# Fitting a minibinder to a UPF0033 domain

How can a binder cover a hydrophobic patch ringed by charges? This site, on a UPF0033 domain-containing protein from Methanomicrobiales, sets proline, isoleucine, valine and leucine among arginines, a lysine and acidic residues. A partner has to bury nonpolar surface while leaving charged groups paired or hydrated.

Target sequence: MTKLELNVCGRSCPIPVLETRKKIREMAIGDELLIIVEYPPSKDNIIRFILRERHELCQIQEIDGKYHILIRKNGEINEPKISGFD

Starting minibinder, 92 residues: DEADDDSIEKKLEKLIKRLKAAIDANNGGTDSDGQQQQQQQQDDEIVDAVEAIAEFAENNPGAIKILRRKLDSGKLSPKVKEILREIIDVLS

The two are predicted to dock like this:
């Protein structure tokens, strides 16, 4: 199990979600990612992305005005990306 | 017709059109009747459209080249171009 960190403070929509997607793509199943984000709408969009992808949302803390979101990468659930690809 | 399910460029154009629509709705919100919840929903649509483009490009190796060509076309607004450049940068 590998623990990684991604700080997206100071980044505006839609960059925090894009960086999160890229980082998770680099991870192995069971790896953990700590995402640090300041902007509440970006925090909400990251959480929604994590839940949509069905990764585990382990912990959310607010520390000194920043959100610390700990997630664990789950195995892929083969849900179609967009139905028209097949 | 030949525009069906195997055209990477056509599917990418649909996703970019979705992004354009989301951005245009957000930029046109100055006349909204103070509906902040509606503006948050439009921001969410921008993020959703961006995620759809990024996921498509990750799964279709030629998509990044097509995105770069679309940037040169002159048909896209400056805001859409800026976002597409960021997508390419993150995926590259």
């Amino acid at each position: 199990m590998t623990k990684l960190e991604l700080n997206v403070c100071g980044r505006s929509c839609p960059i925090p979600v894009l960086e999160t997607r890229k980082k998770i793509r680099e991870m192995a199943i069971g790896d953990e990612l700590l995402i640090i984000v300041e902007y509440p709408p970006s925090k909400d969009n990251i959480i929604r992305f994590i839940l949509r992808e069905r990764h585990e949302l382990c912990q959310i803390q607010e520390i000194d005005g920043k959100y610390h979101i700990l997630i664990r990468k789950n195995g892929e659930i083969n849900e179609p990306k967009i139905s028209g690809f097949d | 017709d030949e525009a069906d399910d195997d055209s990477i460029e056509k599917k990418l154009e649909k996703l970019i059109k979705r992004l354009k629509a989301a951005i245009d709705a957000n930029n046109g919100g100055t006349d909204s009747d103070g509906q902040q919840q509606q503006q948050q929903q439009q921001d969410d649509e921008i993020v959703d459209a961006v995620e759809a483009i990024a996921e498509f490009a990750e799964n279709n190796p030629g998509a990044i080249k097509i995105l770069r060509r679309k940037l040169d076309s002159g048909k896209l607004s400056p805001k859409v171009k800026e976002i597409l450049r960021e997508i390419i940068d993150v995926l590259s």

All structures here, and all judgments of whether binding rises, falls or holds, are computed rather than measured. The binder meets the target through its helices 2 and 4. Each mutant is made from, and compared with, the best design so far, called the parent.

## E51V and E58L

Does predicted binding rise after E51V and E58L?

Prediction: No, it falls sharply. In the parent's helix 2, Glu51 lies against target Val17 and Phe49, while Glu58 pairs with target Arg21 and touches Arg25. Removing two acids beside these arginines may be costly, but the mutant cannot be placed reliably, so its contacts are unknown.

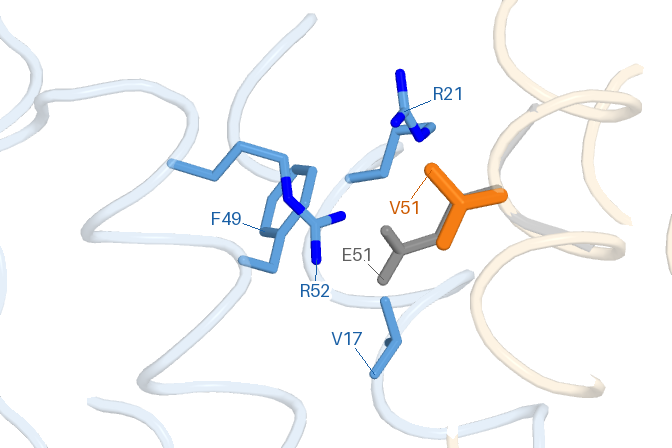
E51V laid onto the parent's pose, with the old side chain gray, the new one orange, and target Val17, Arg21, Phe49 and Arg52 blue. Only one of the repeated predictions is pictured each time, with dashes for its possible hydrogen bonds; the description keeps to bonds found in a majority of the models.

## D5A and D44G

How do D5A and D44G affect modelled recognition of the target?

Prediction: Recognition looks essentially the same, and the parent stays. Binder Asp44 forms a salt bridge with target Arg48, whereas glycine only grazes Asn45 and Arg48, suggesting the bridge is dispensable. Binder position 5 makes no lasting contact.

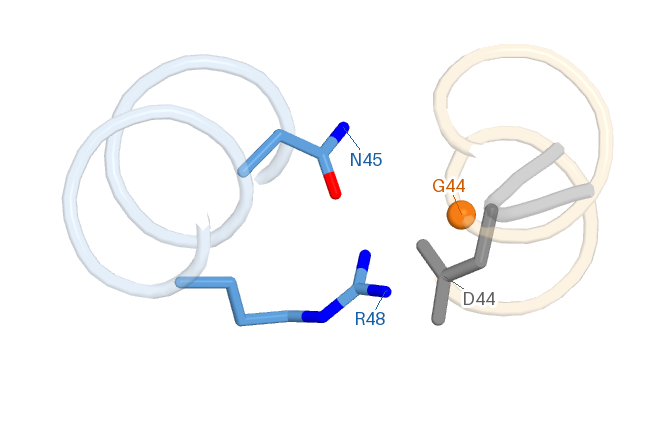
D44G beside target Asn45 and Arg48.

## D43A

Would the D43A mutant be preferred over the parent for engaging the target?

Prediction: No, neither is expected to bind better, so the swap is dropped. Asp43 in the binder's helix 2 has no steady partner, and alanine merely brushes target Cys13, Pro41 and Asn45.

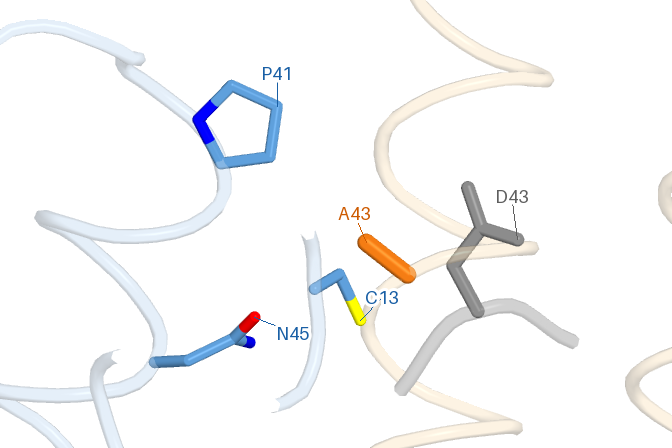
D43A near target Cys13, Pro41 and Asn45.

## K11R and E86L

Is the K11R, E86L mutant predicted to bind more strongly?

Prediction: No, it appears comparable, and the parent stays. On binder helix 4, Leu86 keeps glutamate's contact with target Ile15 and adds Leu18, without evident benefit. Binder position 11 remains off the interface.

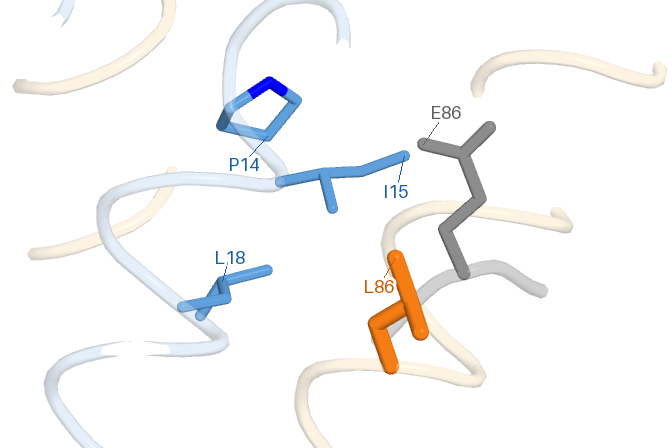
E86L with target Pro14, Ile15 and Leu18.

## A54I, E55R and K65R

Does computed binding rise after A54I, E55R and K65R?

Prediction: Yes, it rises, and this mutant becomes the parent. Binder Ile54, like alanine, rests on target Arg21 and may cover more of its hydrocarbon stem. Binder position 55 loses a faint touch on that arginine, position 65 stays out of contact, and binder Val90 leaves target Lys22. No single swap can be credited.

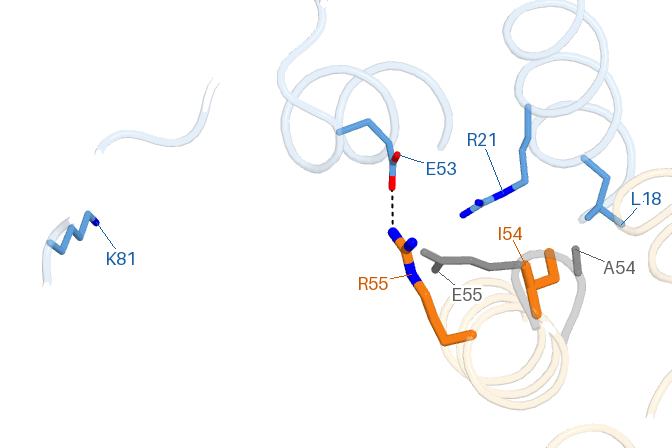
A54I and E55R with target Leu18, Arg21, Glu53 and Lys81.

## T30I and D43A

What do T30I and D43A do to predicted recognition?

Prediction: Recognition improves, and both swaps carry forward. Binder position 43 now lies against target Cys13 as either aspartate or alanine, while loop position 30 has no steady contact. Alanine may suit the nonpolar cysteine, but D43A alone is neutral in the earlier parent, so the contacts leave this gain unexplained.

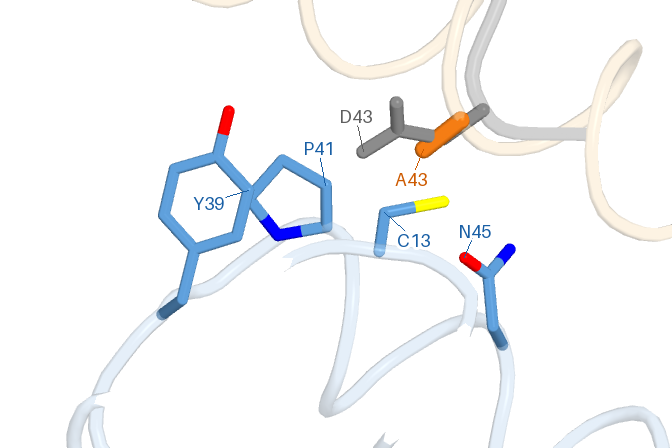
D43A with target Cys13, Tyr39, Pro41 and Asn45.

## A43V, D44W and E51F

Would a mutant with A43V, D44W and E51F be preferred?

Prediction: No, the parent is expected to bind better. Binder Val43 adds contact with target Pro41. Trp44 keeps a hydrogen bond to target Asn45 but trades the Arg48 salt bridge for packing and a backbone hydrogen bond. Binder Phe51 meets target Val17, Arg21 and Phe49, losing glutamate's bridge to Arg52. The added bulk seemingly fails to repay the lost charge pairs.

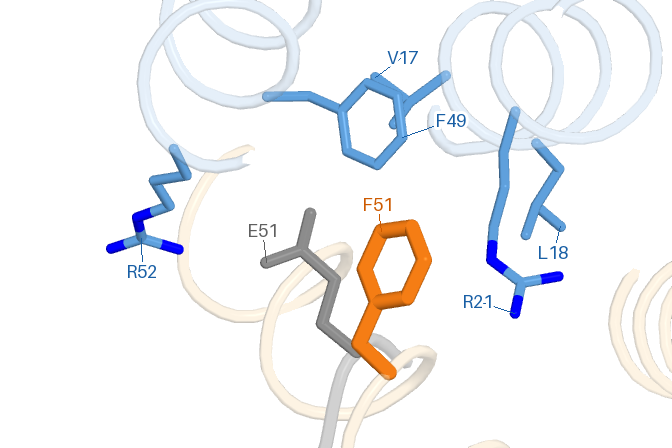
E51F among target Val17, Leu18, Arg21, Phe49 and Arg52.

## Q39R, D44N and V90I

Is the Q39R, D44N, V90I mutant predicted to bind more strongly?

Prediction: Yes, it appears stronger and becomes the parent. Binder Ile90 keeps valine's contacts with target Arg21 and Arg25 and also reaches Leu18 and Lys22. Binder Asn44 retains the hydrogen bond to target Asn45 without the Arg48 bridge, and Arg39 loses glutamine's hydrogen bond to target Tyr39. Isoleucine's wider packing is a plausible cause, though it is not tested alone.

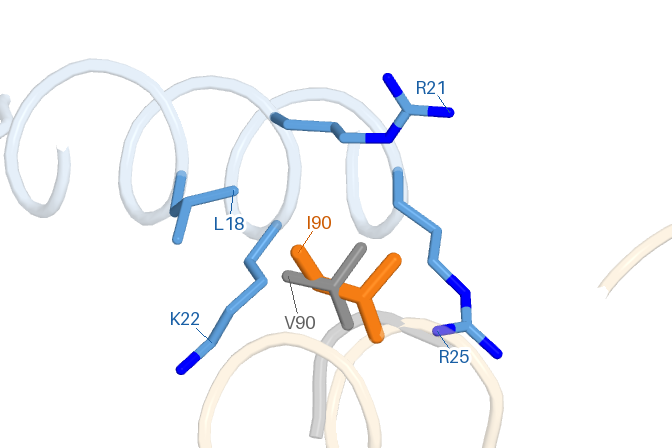
V90I with target Leu18, Arg21, Lys22 and Arg25.

## E51Y, K79H and I90Y

Does modelled binding rise after E51Y, K79H and I90Y?

Prediction: No, it falls. Binder Lys79 hydrogen-bonds to target Ser12 and the Cys13 backbone, whereas the shorter histidine scarcely reaches Ser12. Binder Tyr51 gives up the bridge to target Arg52 and leans on Arg21. Binder Tyr90 gains a hydrogen bond to target Arg21 but leaves Leu18. Any of these losses could matter.

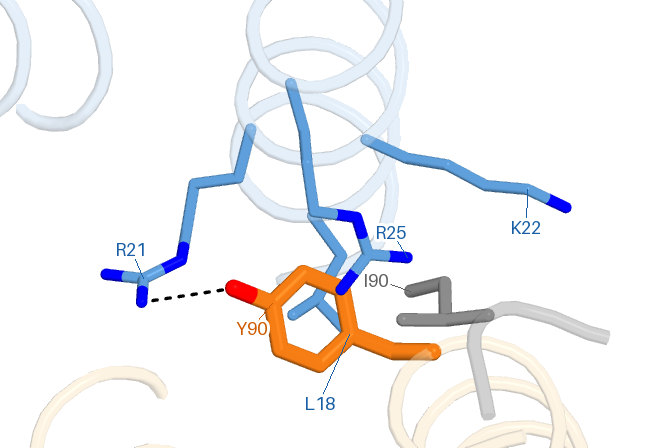
I90Y with target Leu18, Arg21, Lys22 and Arg25.

## Q40L, D48E and K79I

How does predicted recognition respond to Q40L, D48E and K79I?

Prediction: Recognition suffers greatly. Binder Ile79 cannot supply lysine's hydrogen bonds and loses contact. Binder Leu40 keeps target Pro41 but loses target Asp44, while Glu48 preserves the bridge to target Arg48. The missing lysine is the likeliest cause.

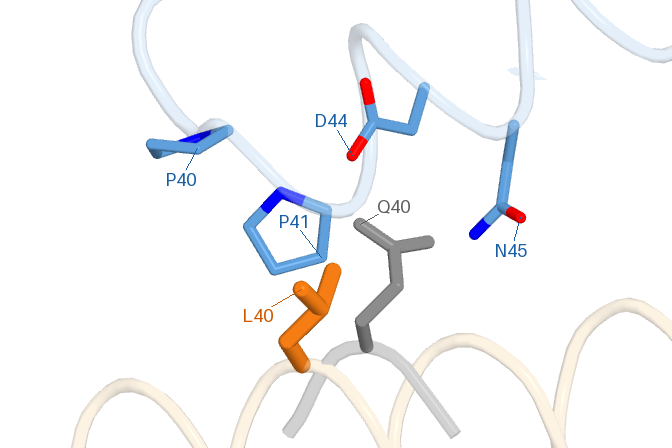
Q40L near target Pro40, Pro41, Asp44 and Asn45.

## Q40I, D48A and S92N

Would Q40I, D48A and S92N make a preferable partner?

Prediction: No, the parent is modelled as binding better. Binder Ala48 cannot pair with target Arg48, and Ile40 only skims target Pro41, where glutamine rests against both Pro41 and Asp44. The binder's terminal residue also loses a slight touch on target Arg25. The helix 2 losses probably matter more.

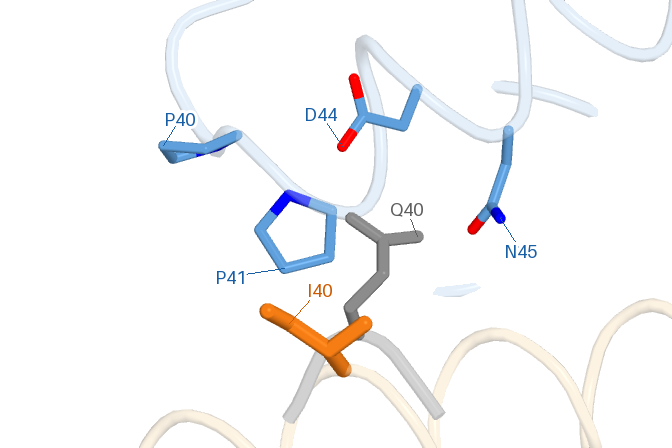
Q40I near target Pro40, Pro41, Asp44 and Asn45.

## D5E and E45Q

Is the D5E, E45Q mutant predicted to bind more tightly?

Prediction: No, it appears comparable and is set aside. Neither binder position, in helices 1 and 2 respectively, holds on to the target before or after.

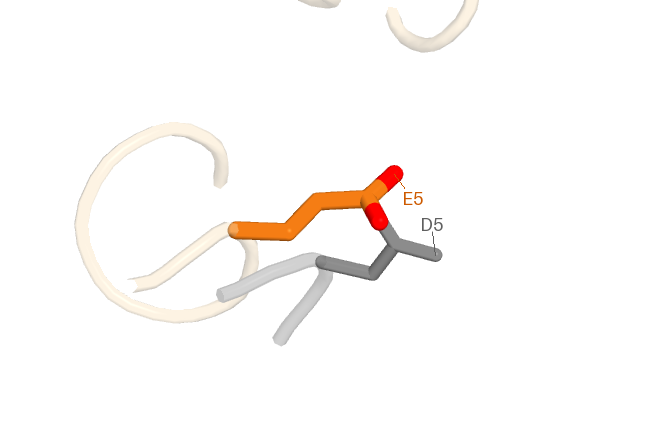
D5E, with no target residue close enough to draw.

## K79V, E82D and I83R

Does computed binding rise after K79V, E82D and I83R?

Prediction: No, it falls steeply. On binder helix 4, Val79 loses the hydrogen bonds to target Ser12 and Cys13, and the shorter Asp82 leaves target Ile15. Binder Arg83 still meets target Pro14 but brings charge to a nonpolar ring. Bridges to target Lys22 and Arg52 also vanish, so the damage may be shared.

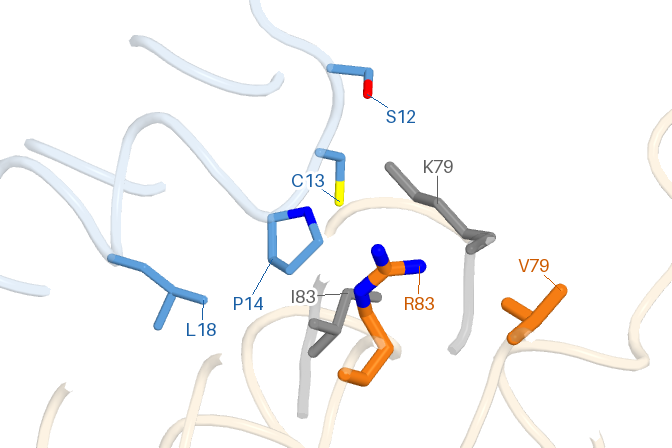
I83R and K79V with target Ser12, Cys13, Pro14 and Leu18.

## E86K

What effect does E86K have on modelled recognition?

Prediction: Recognition looks unchanged, and the parent stays. Binder Glu86 pairs with target Lys22 but sits near Glu19. Lysine pairs with target Glu19 and touches Ile15 and Leu18, but sits near Arg11. Either charge apparently brings both attraction and repulsion.

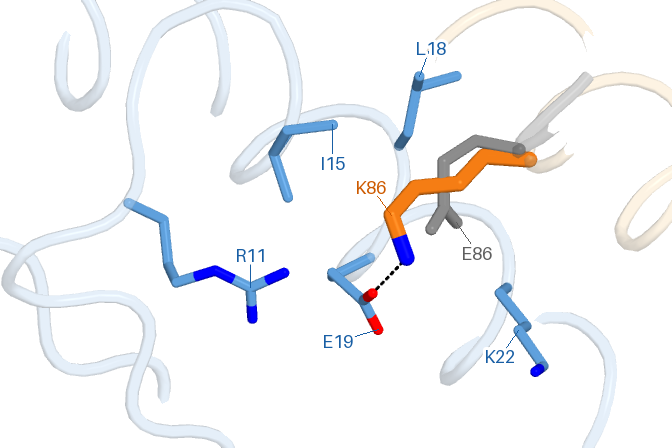
E86K among target Arg11, Ile15, Leu18, Glu19 and Lys22.

## E86L

Would E86L alone be preferred over the parent?

Prediction: Yes, it is expected to bind better and carries forward. Binder Leu86 gives up the bridge to target Lys22, escapes repulsion from Glu19, and nestles against Ile15, Leu18 and Glu19. The same swap with K11R is neutral in the starting design, perhaps because Glu86 shows no such repulsion there.

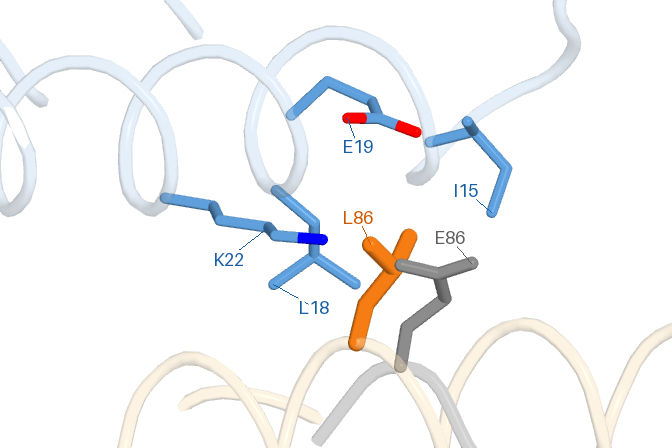
E86L with target Ile15, Leu18, Glu19 and Lys22.

## E51D and S92D

Is the E51D, S92D mutant predicted to bind more strongly?

Prediction: No, it appears comparable, and the parent stays. Binder Glu51 now pairs with target Arg21, and aspartate pairs with both Arg21 and Arg52, so either acid seems to serve. Binder position 92 still only grazes target Arg25.

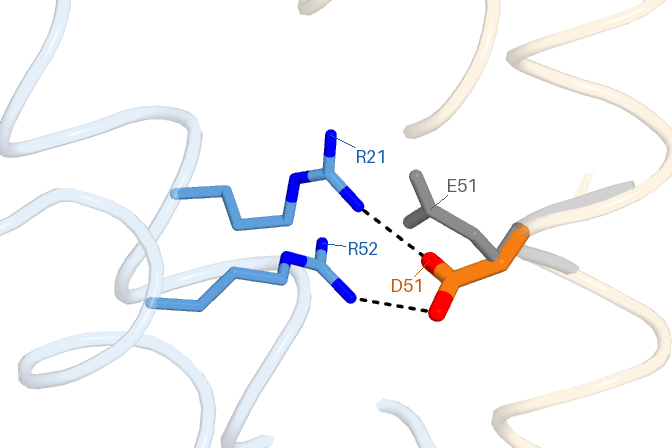
E51D with target Arg21 and Arg52.

## E82V, L86Y and I90W

Does predicted binding rise after E82V, L86Y and I90W?

Prediction: No, it falls. Binder Val82 loses a salt bridge to target Arg11, and Trp90 leaves target Leu18 and Lys22. Binder Tyr86 adds hydrogen bonds to target Arg11 and Glu19, yet binder Lys79 loses its own and Val50 leaves target Leu18. The large rings may disturb the helices' fit.

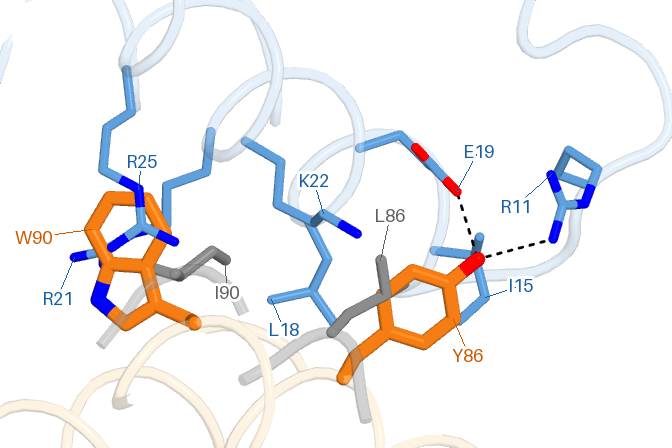
L86Y and I90W with target Arg11, Ile15, Leu18, Glu19, Arg21, Lys22 and Arg25.

## N44D, V47A and I83M

How do N44D, V47A and I83M affect computed recognition?

Prediction: Recognition suffers badly, and no reliable complex emerges. The parent's Asn44 and Val47 meet target Asn45, and its Ile83 covers target Pro14. Earlier parents tolerate aspartate at 44, so suspicion falls on losing the two branched side chains.

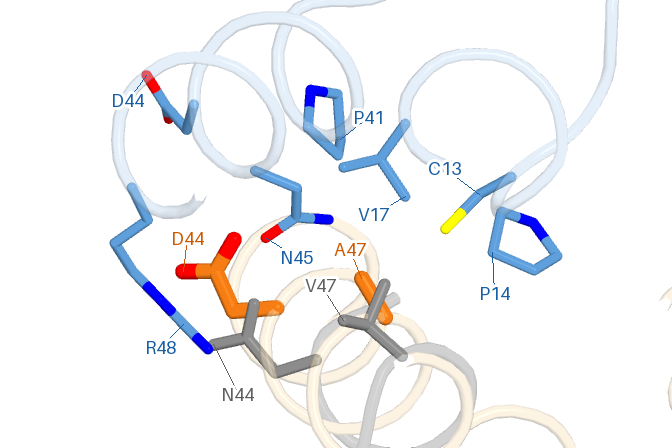
V47A and N44D with target Cys13, Pro14, Val17, Pro41, Asp44, Asn45 and Arg48.

## The final design

The best design is the mutant made by E86L alone. It carries T30I, Q39R, D43A, D44N, A54I, E55R, K65R, E86L and V90I, and is predicted to bind far better than the start.

Final sequence: DEADDDSIEKKLEKLIKRLKAAIDANNGGIDSDGQQQQRQQQANEIVDAVEAIIRFAENNPGAIRILRRKLDSGKLSPKVKEILRLIIDILS

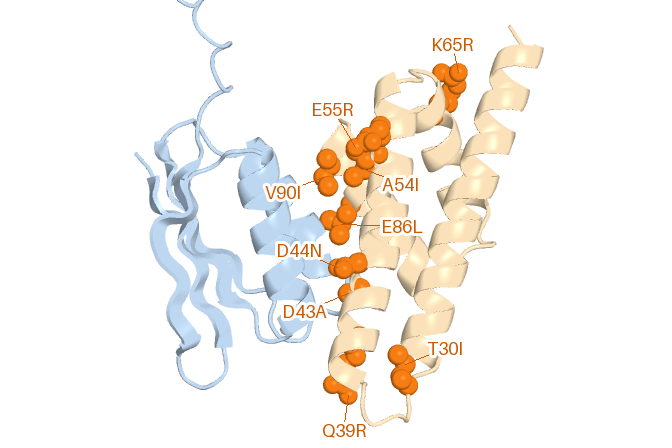
The final complex, with the target pale blue, the binder pale orange and side chains that differ from the start as orange spheres.

## What this target wants

The predictions favor an aliphatic core: binder Ala43, Ile46, Val50 and Ile83 over target Cys13, Pro14 and Leu18, with Val47 against target Asn45. Binder Ile54, Leu86 and Ile90 extend this cover along the target helix from Ile15 to Arg25. Only Leu86 shows a benefit in isolation.

Around that core, they favor polar partners: binder Lys79 for target Ser12 and the Cys13 backbone, a hydrogen-bonding residue at 44 for target Asn45, and acids at 48, 51 and 82 near the target's arginines.

They disfavor replacing binder Lys79 or Ile83, shrinking Val47, removing those acids, putting aliphatic residues at 40, or placing aromatic rings at 51 and 90. Each of these warnings rests on combined swaps, so the individual costs remain uncertain.